# Redesigning a nanobody against pyridoxamine-phosphate oxidase, one round at a time

The target is pyridoxamine-phosphate oxidase from Cyclobacteriaceae.

Target sequence: MLIKKEYSYDTSFQAIKHELHRGVLDKKHPFRFVVLSTIGVHGPDSRYTVLRAVDEGLHFFIYTDSRSEKVKELQAQPFAALLFYHPKKRFQVRIQVKSLIHHQNDIAQQHWKKVQGEGRKAYNSILSPGTSIEIPDEAFAWNENLEDFFFFTVLELIPSSIELLQLNALEHLRIKFTAVNDQWSGQWLAP

Starting nanobody, the first parent: QVQLVESGGGLVQAGGSLRLSCAASGFTFRDSSMYWYRQAPGKEREWVAAISSDGSITRYADSVKGRFTISRDNAKNTVYLQMNSLKPEDTAVYYCNVDVYSRSKGLNEYWGQGTQVTVSA

Here is the predicted structure of the unmutated complex.
Amino acid sequence: MLIKKEYSYDTSFQAIKHELHRGVLDKKHPFRFVVLSTIGVHGPDSRYTVLRAVDEGLHFFIYTDSRSEKVKELQAQPFAALLFYHPKKRFQVRIQVKSLIHHQNDIAQQHWKKVQGEGRKAYNSILSPGTSIEIPDEAFAWNENLEDFFFFTVLELIPSSIELLQLNALEHLRIKFTAVNDQWSGQWLAP
Amino acid sequence: QVQLVESGGGLVQAGGSLRLSCAASGFTFRDSSMYWYRQAPGKEREWVAAISSDGSITRYADSVKGRFTISRDNAKNTVYLQMNSLKPEDTAVYYCNVDVYSRSKGLNEYWGQGTQVTVSA
Repeated sequence: MLIKKEYSYDTSFQAIKHELHRGVLDKKHPFRFVVLSTIGVHGPDSRYTVLRAVDEGLHFFIYTDSRSEKVKELQAQPFAALLFYHPKKRFQVRIQVKSLIHHQNDIAQQHWKKVQGEGRKAYNSILSPGTSIEIPDEAFAWNENLEDFFFFTVLELIPSSIELLQLNALEHLRIKFTAVNDQWSGQWLAP
Repeated sequence: QVQLVESGGGLVQAGGSLRLSCAASGFTFRDSSMYWYRQAPGKEREWVAAISSDGSITRYADSVKGRFTISRDNAKNTVYLQMNSLKPEDTAVYYCNVDVYSRSKGLNEYWGQGTQVTVSA
């Protein structure tokens, strides 16, 4: 369990904030993988993504390819949701976010320095993500110059609300935090 | 078995300094992020500081930022908390904490027994 019903709002918020930071600090932490939900042409669209960073302002950073469907969707509608689940502590965190897309700018370049070696192939594929192919081997082709980051894209995700649902048999806890003027205010909810 | 043993606590006057140590064993220390928590009398345990496995990333609770510094020595399997400009509200038991991965159990959280820090006015 992450929180108790006796916690103050501030104590609960700091516990959630800290657990989100653990997801970046430890590569084995379950929050390394997060569901990103976007507004797609056919309704909601969702996929797992890798959480790359969480800064001290609780901005979330995800790496992707500028040619991907998720980037096109966020360009059209910048609002999204993040969903985290901790299987051992048995809680989820749901976060409403607004995206900033960094592509071929200073922020993208700064993060590109953190992508090393063969990992750079993921952002230098010849075929764009989602391209129809006849056999899987057609997708295994990369640009020769892995120093280039033409398609590398950093999603900066700025939270407006953070909601925890903690599971404990018949005593589930649900708490929501909303950002107003750079301040977070909490509210208990019925689970 | 995972063991975390804190030391370096004591009585200090406000404005003073202390350095806490946590000796770790029973897991691959260089692969794990390390954490400090504290628990003041009558309060819940709260996070204080975090350090990544290679030491390149540190994070601090707002209440200690600028006064406390977390560091680690992977050769000695030890994490440190340098506490400067101590205040009476820093009085607490300080705990070392780690998440350890195993194939059979997945990611599990471990705690030390704690070391008392008392800051007099």

Every structure and every binding outcome below is a computed estimate, and only experiments could confirm it. Residues are numbered sequentially along each chain.

1. Three binder edits arrive together: asparagine in place of Ser33 (CDR1), histidine in place of Arg59 (CDR2) and tryptophan in place of Asp99 (CDR3). In the parent, the Ser33 side chain hydrogen-bonds to the backbone of target Leu25 and packs against Leu25 and Asp26. Arg59 hydrogen-bonds to the backbone of target Val54, and Asp99 forms a salt bridge with target Arg22, though it also sits near the like-charged Asp26. Is binding to the target preserved in this triple variant? No, it's predicted to be reduced, so the parent stays. The model gives no dependable pose for the variant, so its new contacts are unknown. Histidine is shorter than arginine and may not reach as far, but the three edits can't be separated.

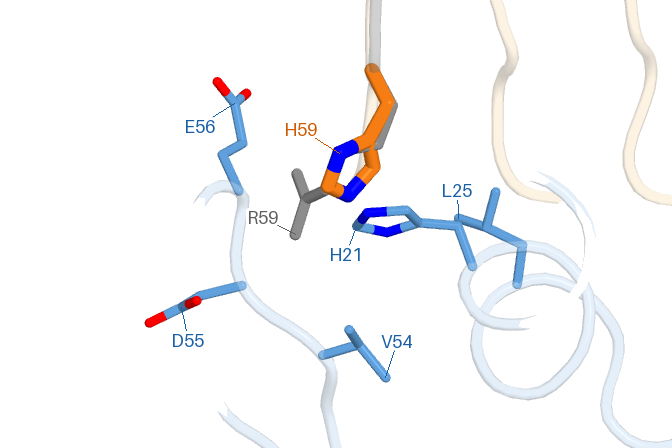
Histidine in place of Arg59, laid onto the parent's pose, with target residues His21, Leu25, Val54, Asp55 and Glu56; the old side chain is gray, the new one orange and the target blue. These views use one predicted model apiece and draw its polar contacts as dashes; some don't hold up in repeat predictions, and the text doesn't count them.

2. Tyr35, in CDR1, packs against target His18 and Arg22. In CDR3, Leu107 packs against target Lys28, while Lys105 makes only slight contact with target Lys88. What's a combination of phenylalanine in place of Tyr35, arginine in place of Lys105 and arginine in place of Leu107 likely to do to binding? Likely diminish it, by the model's estimate, and the parent stays. Again there is no reliable pose to read. One plausible problem is Arg107, which would bring a positive charge towards Lys28, but the other two edits could share the blame.

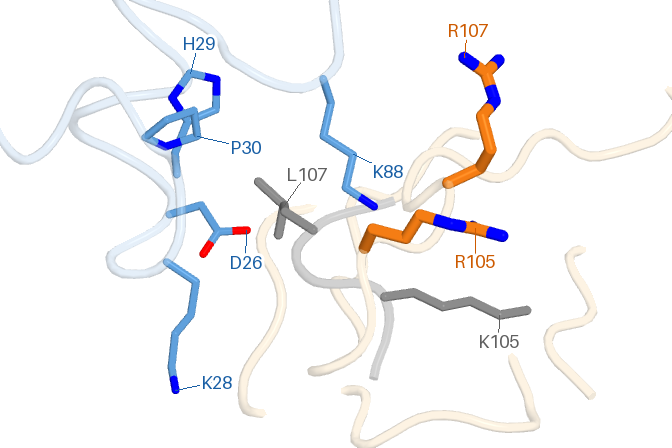
Arginine in place of Leu107 and of Lys105, laid onto the parent's pose, near target residues Asp26, Lys28, His29, Pro30 and Lys88.

3. Ser52 sits in CDR2 and makes only slight contact with target Leu25. This round has a single edit, leucine in place of Ser52. If the variant were made, would it lose grip on the target? Yes, its grip is predicted to loosen, and the parent is kept. The variant's pose is too uncertain to show what Leu52 touches. Leucine is much bulkier than serine, so crowding is a reasonable guess.

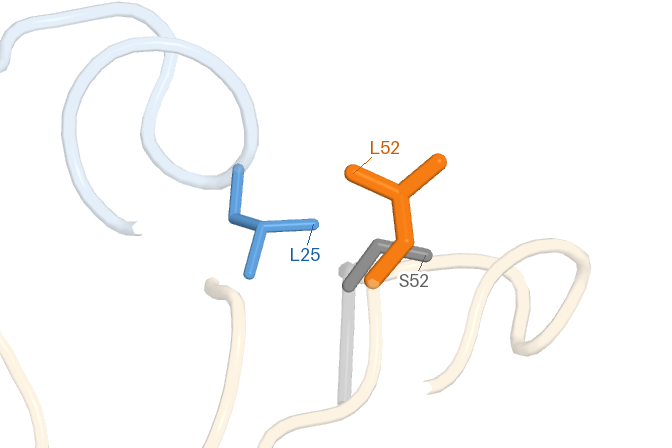
Leucine in place of Ser52, beside target Leu25.

4. Hey, valine in place of Thr58, threonine in place of Arg59 and serine in place of Gly106: good idea or bad idea for binding? In the parent, Thr58 (CDR2) lightly touches target Glu56, its neighbor Arg59 hydrogen-bonds to the backbone of target Val54, and Gly106 (CDR3) has no steady contact with the target. Bad idea, according to the prediction; binding drops and the parent stays. No trustworthy pose comes with the variant. Threonine is shorter than arginine and carries no charge, so Arg59's contact was probably hard to replace, although this round doesn't isolate that edit.

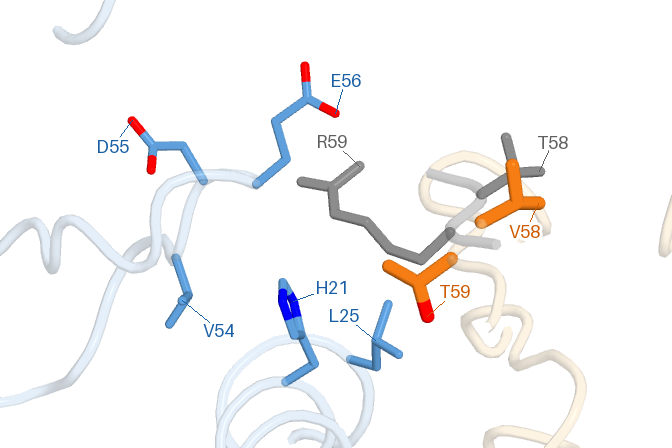
Threonine in place of Arg59 and valine in place of Thr58, near target residues His21, Leu25, Val54, Asp55 and Glu56.

5. Back to Tyr35 in CDR1, which still packs against target His18 and Arg22. The only edit is leucine in place of Tyr35. Is this variant predicted to be the better binder here? No, it's predicted worse, and the parent keeps its tyrosine. The model can't place the variant confidently. Leucine has no aromatic ring, and a flat ring is well suited to packing against histidine and arginine, so that loss may be what hurts.

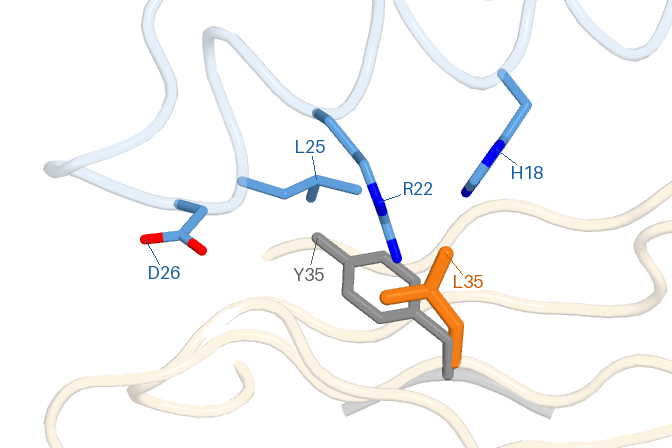
Leucine in place of Tyr35, near target residues His18, Arg22, Leu25 and Asp26.

6. The same position takes another single edit, tryptophan in place of Tyr35, with the same two target neighbors, His18 and Arg22, at stake. Gain, loss or no change? A gain, the model predicts, so Trp35 is carried forward into a new parent. Trp35 still packs against His18 and Arg22 and now reaches Leu25 as well. Elsewhere, binder Asp31 gains a salt bridge and a backbone hydrogen bond with target Lys27, and Ser33's backbone bonds to Asp26. In exchange, Ser33 loses its bond to Leu25's backbone, Glu44 its packing on Tyr7 and Trp47 its hydrogen bond to His18. The larger aromatic surface is the likely advantage.

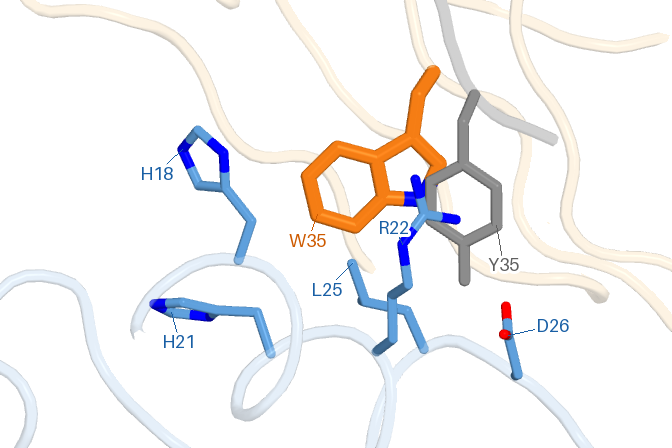
Tryptophan in place of Tyr35, near target residues His18, His21, Arg22, Leu25 and Asp26.

7. In this parent, Asp99 of CDR3 packs against target Arg22 and forms salt bridges with Arg22 and Lys89, with the acidic Glu19 and Asp26 also close by. Lys105 makes slight contact with target Lys88. Is binding preserved when tryptophan replaces both Asp99 and Lys105? No, it's reduced, and by a large margin in the prediction. The parent stands. With no dependable pose, the cause remains open. Two bulky, neutral side chains in place of two charged ones may simply fit this part of the surface poorly.

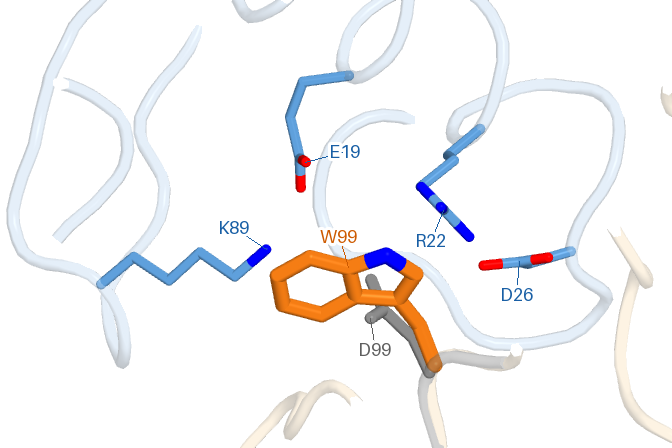
Tryptophan in place of Asp99, laid onto the parent's pose, near target residues Glu19, Arg22, Asp26 and Lys89.

8. Now three edits: valine in place of Ile57 (CDR2), glycine in place of Asn97 (CDR3) and aspartate in place of Glu109 (CDR3). Ile57 packs against target Leu25, Asn97 hydrogen-bonds to target Arg22, and Glu109 only grazes Arg22. What's this set likely to do to binding? Likely enhance it, and the predicted gain is large, so all three are carried forward. Val57 keeps Leu25, Gly97 touches nothing steadily, and Asp109 forms salt bridges with Arg22 and Lys89. The whole pose shifts too: Glu44 packs on Tyr7 again and Trp47 packs on Gln14, while Asp31 loses Lys27 and Trp35 loses Leu25. An acid paired with two basic residues probably helps, but the gain belongs to the set.

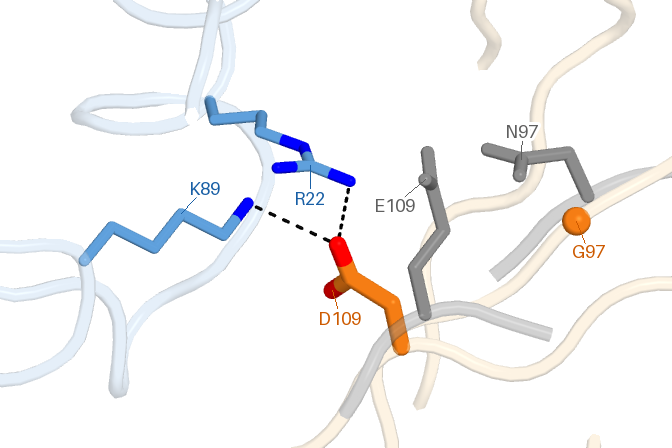
Aspartate in place of Glu109 and glycine in place of Asn97, near target residues Arg22 and Lys89.

9. In the new pose, Arg59 of CDR2 packs against target His21, Asp55 and Glu56, and its side chain still bonds to the backbone of Val54. If glutamine were put in place of Arg59, with nothing else changed, would the variant lose grip on the target? Yes, its grip would loosen greatly, the model predicts. Arg59 stays in the parent. No confident pose is available for Gln59. Glutamine is polar but shorter and uncharged, so it likely gives up arginine's attraction to the acidic pair Asp55 and Glu56.

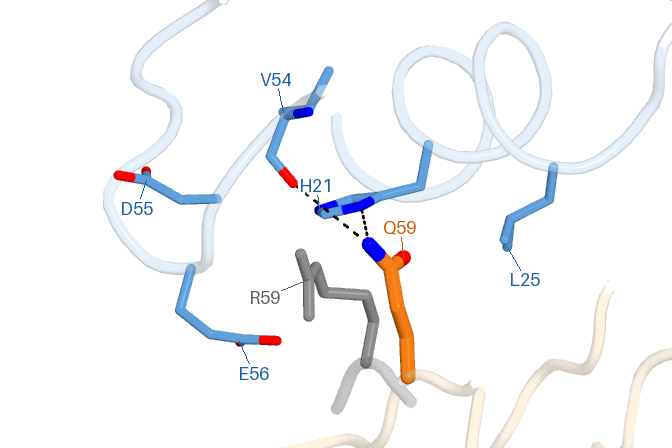
Glutamine in place of Arg59, near target residues His21, Leu25, Val54, Asp55 and Glu56.

10. Hey, methionine in place of Val57 and lysine in place of Asp99: good idea or bad idea for binding? Val57 packs against target Leu25 from CDR2, and Asp99, in CDR3, has a salt bridge with target Arg22 while lying close to Asp26. Bad idea; predicted binding drops sharply, and the parent is unchanged. The model offers no reliable pose. Lysine would set a positive charge near Arg22, where repulsion is likely, but Met57 came along in the same round and can't be cleared.

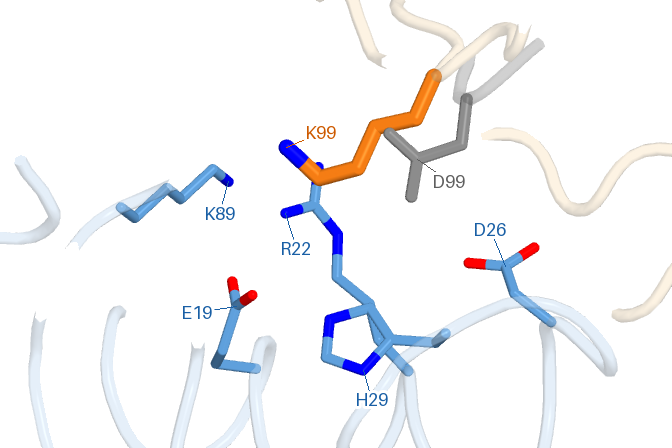
Lysine in place of Asp99, laid onto the parent's pose, near target residues Glu19, Arg22, Asp26, His29 and Lys89.

11. The edits here are threonine in place of Ala50 (CDR2), methionine in place of Val57 (CDR2) and glutamate in place of Tyr101 (CDR3). Ala50 lightly touches target His18 and Leu25, Val57 packs against Leu25, and Tyr101 packs against target Lys28. Is this variant predicted to be the better binder here? No, it's predicted far worse, and the parent remains. Yet Thr50 gains a hydrogen bond to His18, and Met57 packs on both Val24 and Leu25. Against that, Glu101 holds no steady contact, Ser33 stops packing on Leu25, and Arg59 trades Asp55 for Leu25 and a bond to His21. This mixed picture doesn't explain so large a drop.

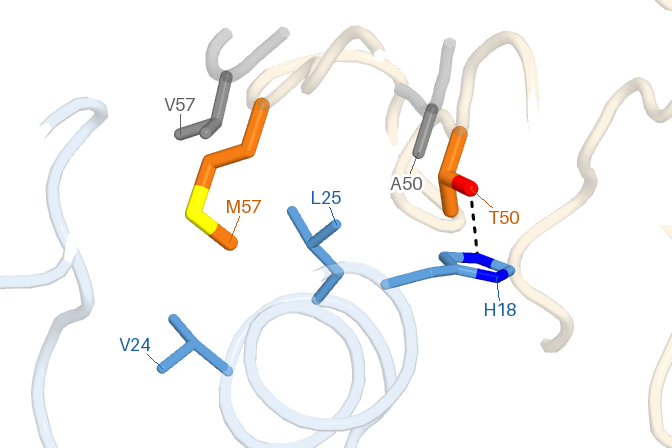
Threonine in place of Ala50 and methionine in place of Val57, near target residues His18, Val24 and Leu25.

12. Asn108, in CDR3, hydrogen-bonds to target Lys88. One edit is made, threonine in place of Asn108. Gain, loss or no change? No real change, by the model's estimate, so the parent keeps Asn108. Thr108 also hydrogen-bonds to Lys88. Both side chains are small, polar and uncharged, which probably makes them interchangeable here.

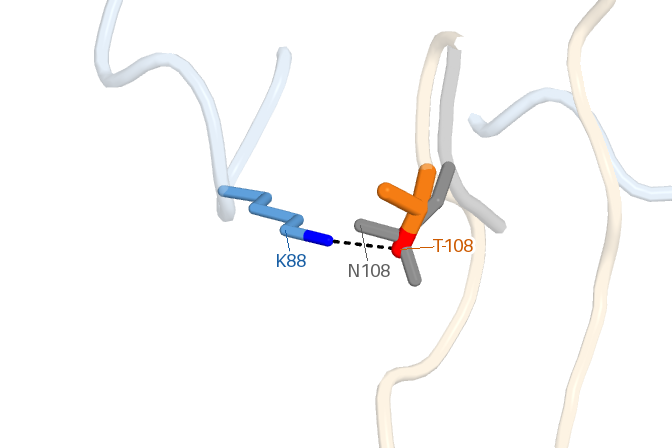
Threonine in place of Asn108, beside target Lys88.

13. Ser33 of CDR1 now packs against target Leu25 and hydrogen-bonds to Asp26. Leu107 of CDR3 packs against target Lys28 and His29, and its backbone bonds to Lys88. Is binding preserved with histidine in place of Ser33 and isoleucine in place of Leu107? No, it's predicted to be reduced, and neither edit is kept. Ile107 holds all of Leu107's contacts. His33 packs on Arg22, Leu25 and Asp26 but loses the hydrogen bond. Histidine can carry a positive charge, which might sit poorly beside Arg22, though the contacts don't settle the matter.

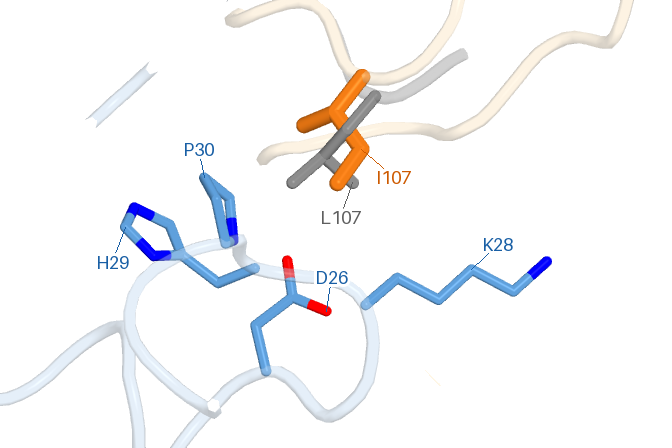
Isoleucine in place of Leu107, near target residues Asp26, Lys28, His29 and Pro30.

14. Ser52, in CDR2, still has only a slight contact with target Leu25. What's valine in place of Ser52, on its own, likely to do to binding? Likely diminish it, and strongly, according to the prediction, so serine stays in the parent. Val52 actually packs more fully against Leu25, so the visible contacts don't account for the loss. As the bulkier side chain, it may cost something in fit that a contact list doesn't show.

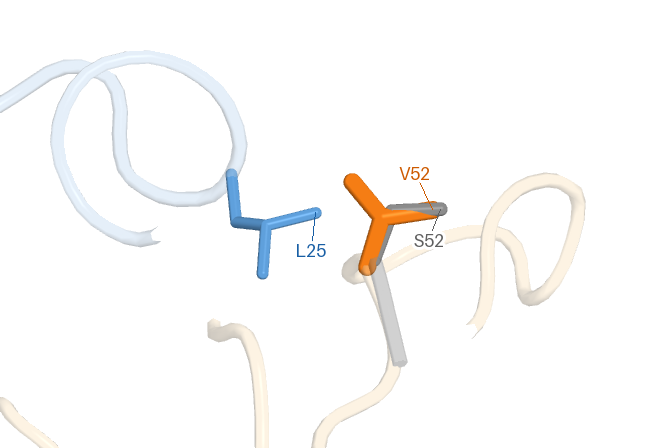
Valine in place of Ser52, beside target Leu25.

15. Two CDR3 positions change: tyrosine in place of Asp99, which has a salt bridge with target Arg22 near the like-charged Asp26, and aspartate in place of Asn108, which hydrogen-bonds to target Lys88. If this variant were made, would it lose grip on the target? No, its grip is predicted to tighten, and both edits are carried forward. Tyr99 packs against Lys28, His29 and Pro30, and Asp108 forms a salt bridge with Lys88. Ser33 loses its bond to Asp26, and Tyr101 its packing on Lys28. The opposite charge facing Lys88 may help, as may the new aromatic packing; the round doesn't say which matters more.

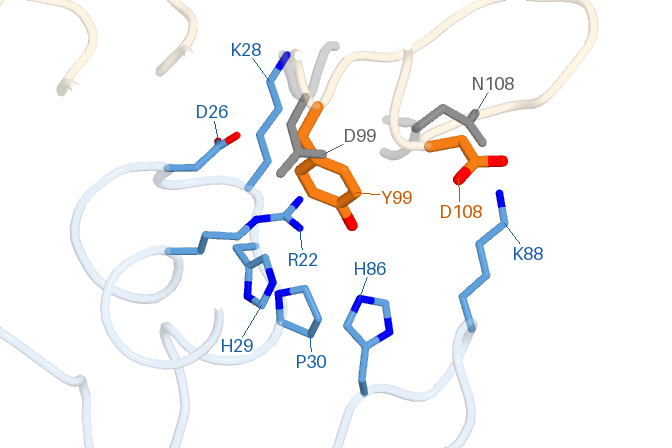
Tyrosine in place of Asp99 and aspartate in place of Asn108, near target residues Arg22, Asp26, Lys28, His29, Pro30, His86 and Lys88.

16. Hey, serine in place of Tyr99 and threonine in place of Asp108: good idea or bad idea for binding? Tyr99 packs against target Lys28, His29 and Pro30, and Asp108 has its salt bridge with target Lys88. Good idea; predicted affinity rises again, and this pair makes a new parent. Ser99 hydrogen-bonds to Arg22, Thr108 hydrogen-bonds to Lys88, and Ser33 recovers its bond to Asp26. Some like charges also draw close, binder Glu46 to Asp10 and binder Lys65 to Lys17. A small polar residue at 99 seems to suit Arg22, but the two edits are not separated.

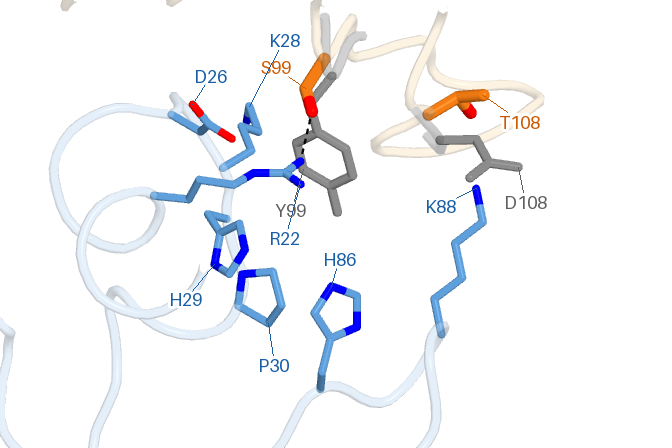
Serine in place of Tyr99 and threonine in place of Asp108, near target residues Arg22, Asp26, Lys28, His29, Pro30, His86 and Lys88.

17. The edits are methionine in place of Ser33 (CDR1) and aspartate in place of Tyr101 (CDR3). Ser33 packs against target Leu25 and hydrogen-bonds to Asp26, while Tyr101 packs against target Lys28. Is this variant predicted to be the better binder here? No, it's predicted comparable, so the parent is kept. Met33 packs on Arg22, Leu25 and Asp26 without the hydrogen bond, and Asp101 still packs on Lys28. Met33's wider packing may roughly offset the lost bond.

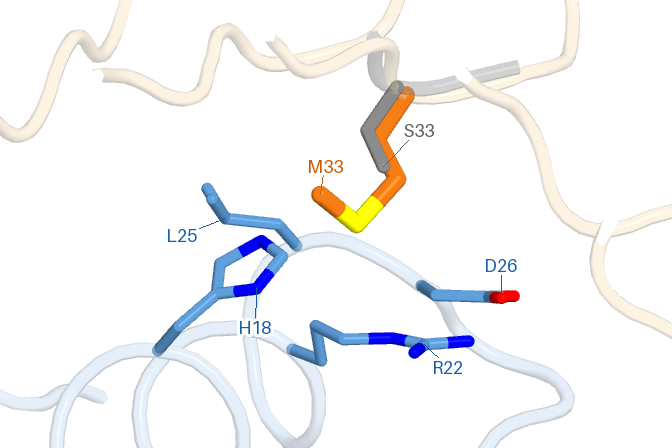
Methionine in place of Ser33, near target residues His18, Arg22, Leu25 and Asp26.

The best design overall is the parent that came out of round 16. It differs from the starting nanobody by Trp35, Val57, Gly97, Ser99, Thr108 and Asp109, and it is predicted to bind far better than the start.

Final design: QVQLVESGGGLVQAGGSLRLSCAASGFTFRDSSMWWYRQAPGKEREWVAAISSDGSVTRYADSVKGRFTISRDNAKNTVYLQMNSLKPEDTAVYYCGVSVYSRSKGLTDYWGQGTQVTVSA

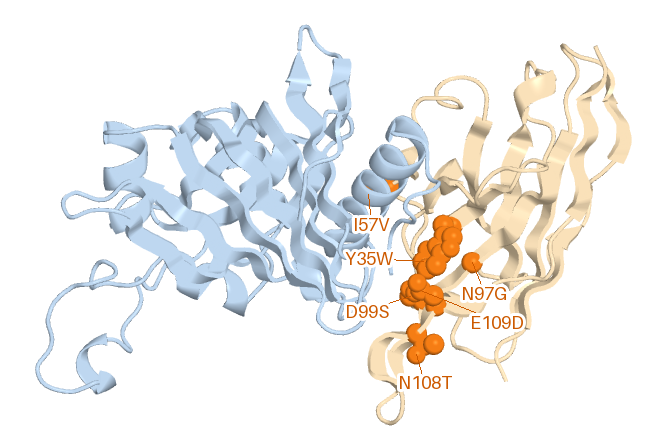
The whole final complex, with the target in pale blue, the nanobody in pale orange and the side chains that differ from the start as orange spheres.

## What this target wants from a binder

The predictions favor a broad aromatic at binder position 35, set against target His18 and Arg22. Tryptophan beats tyrosine there, and leucine falls short. They also favor arginine at 59, beside Val54, Asp55 and Glu56: glutamine alone is costly, and histidine and threonine appear only in losing groups.

Position 52 is best left as small serine, since both leucine and valine hurt on their own. At 57, valine packs neatly on Leu25, while methionine appears only in groups that fare much worse.

The target's basic patch, Arg22, Lys88 and Lys89, seems to welcome acidic or small polar partners. Asp109 pairs with Arg22 and Lys89, though it arrived with other edits. Position 108 accepts asparagine or threonine equally, each bonding to Lys88. Position 99 is less simple: serine sits in the best design, aspartate and tyrosine both served in earlier parents, and tryptophan and lysine appear only in losing groups.

Serine at 33 remains a sound choice, and leucine at 107 has not been improved on. The things to avoid are extra bulk at 52, a shortened or uncharged side chain at 59, and added positive charge facing the basic patch. A new contact is no guarantee either, as valine at 52 shows.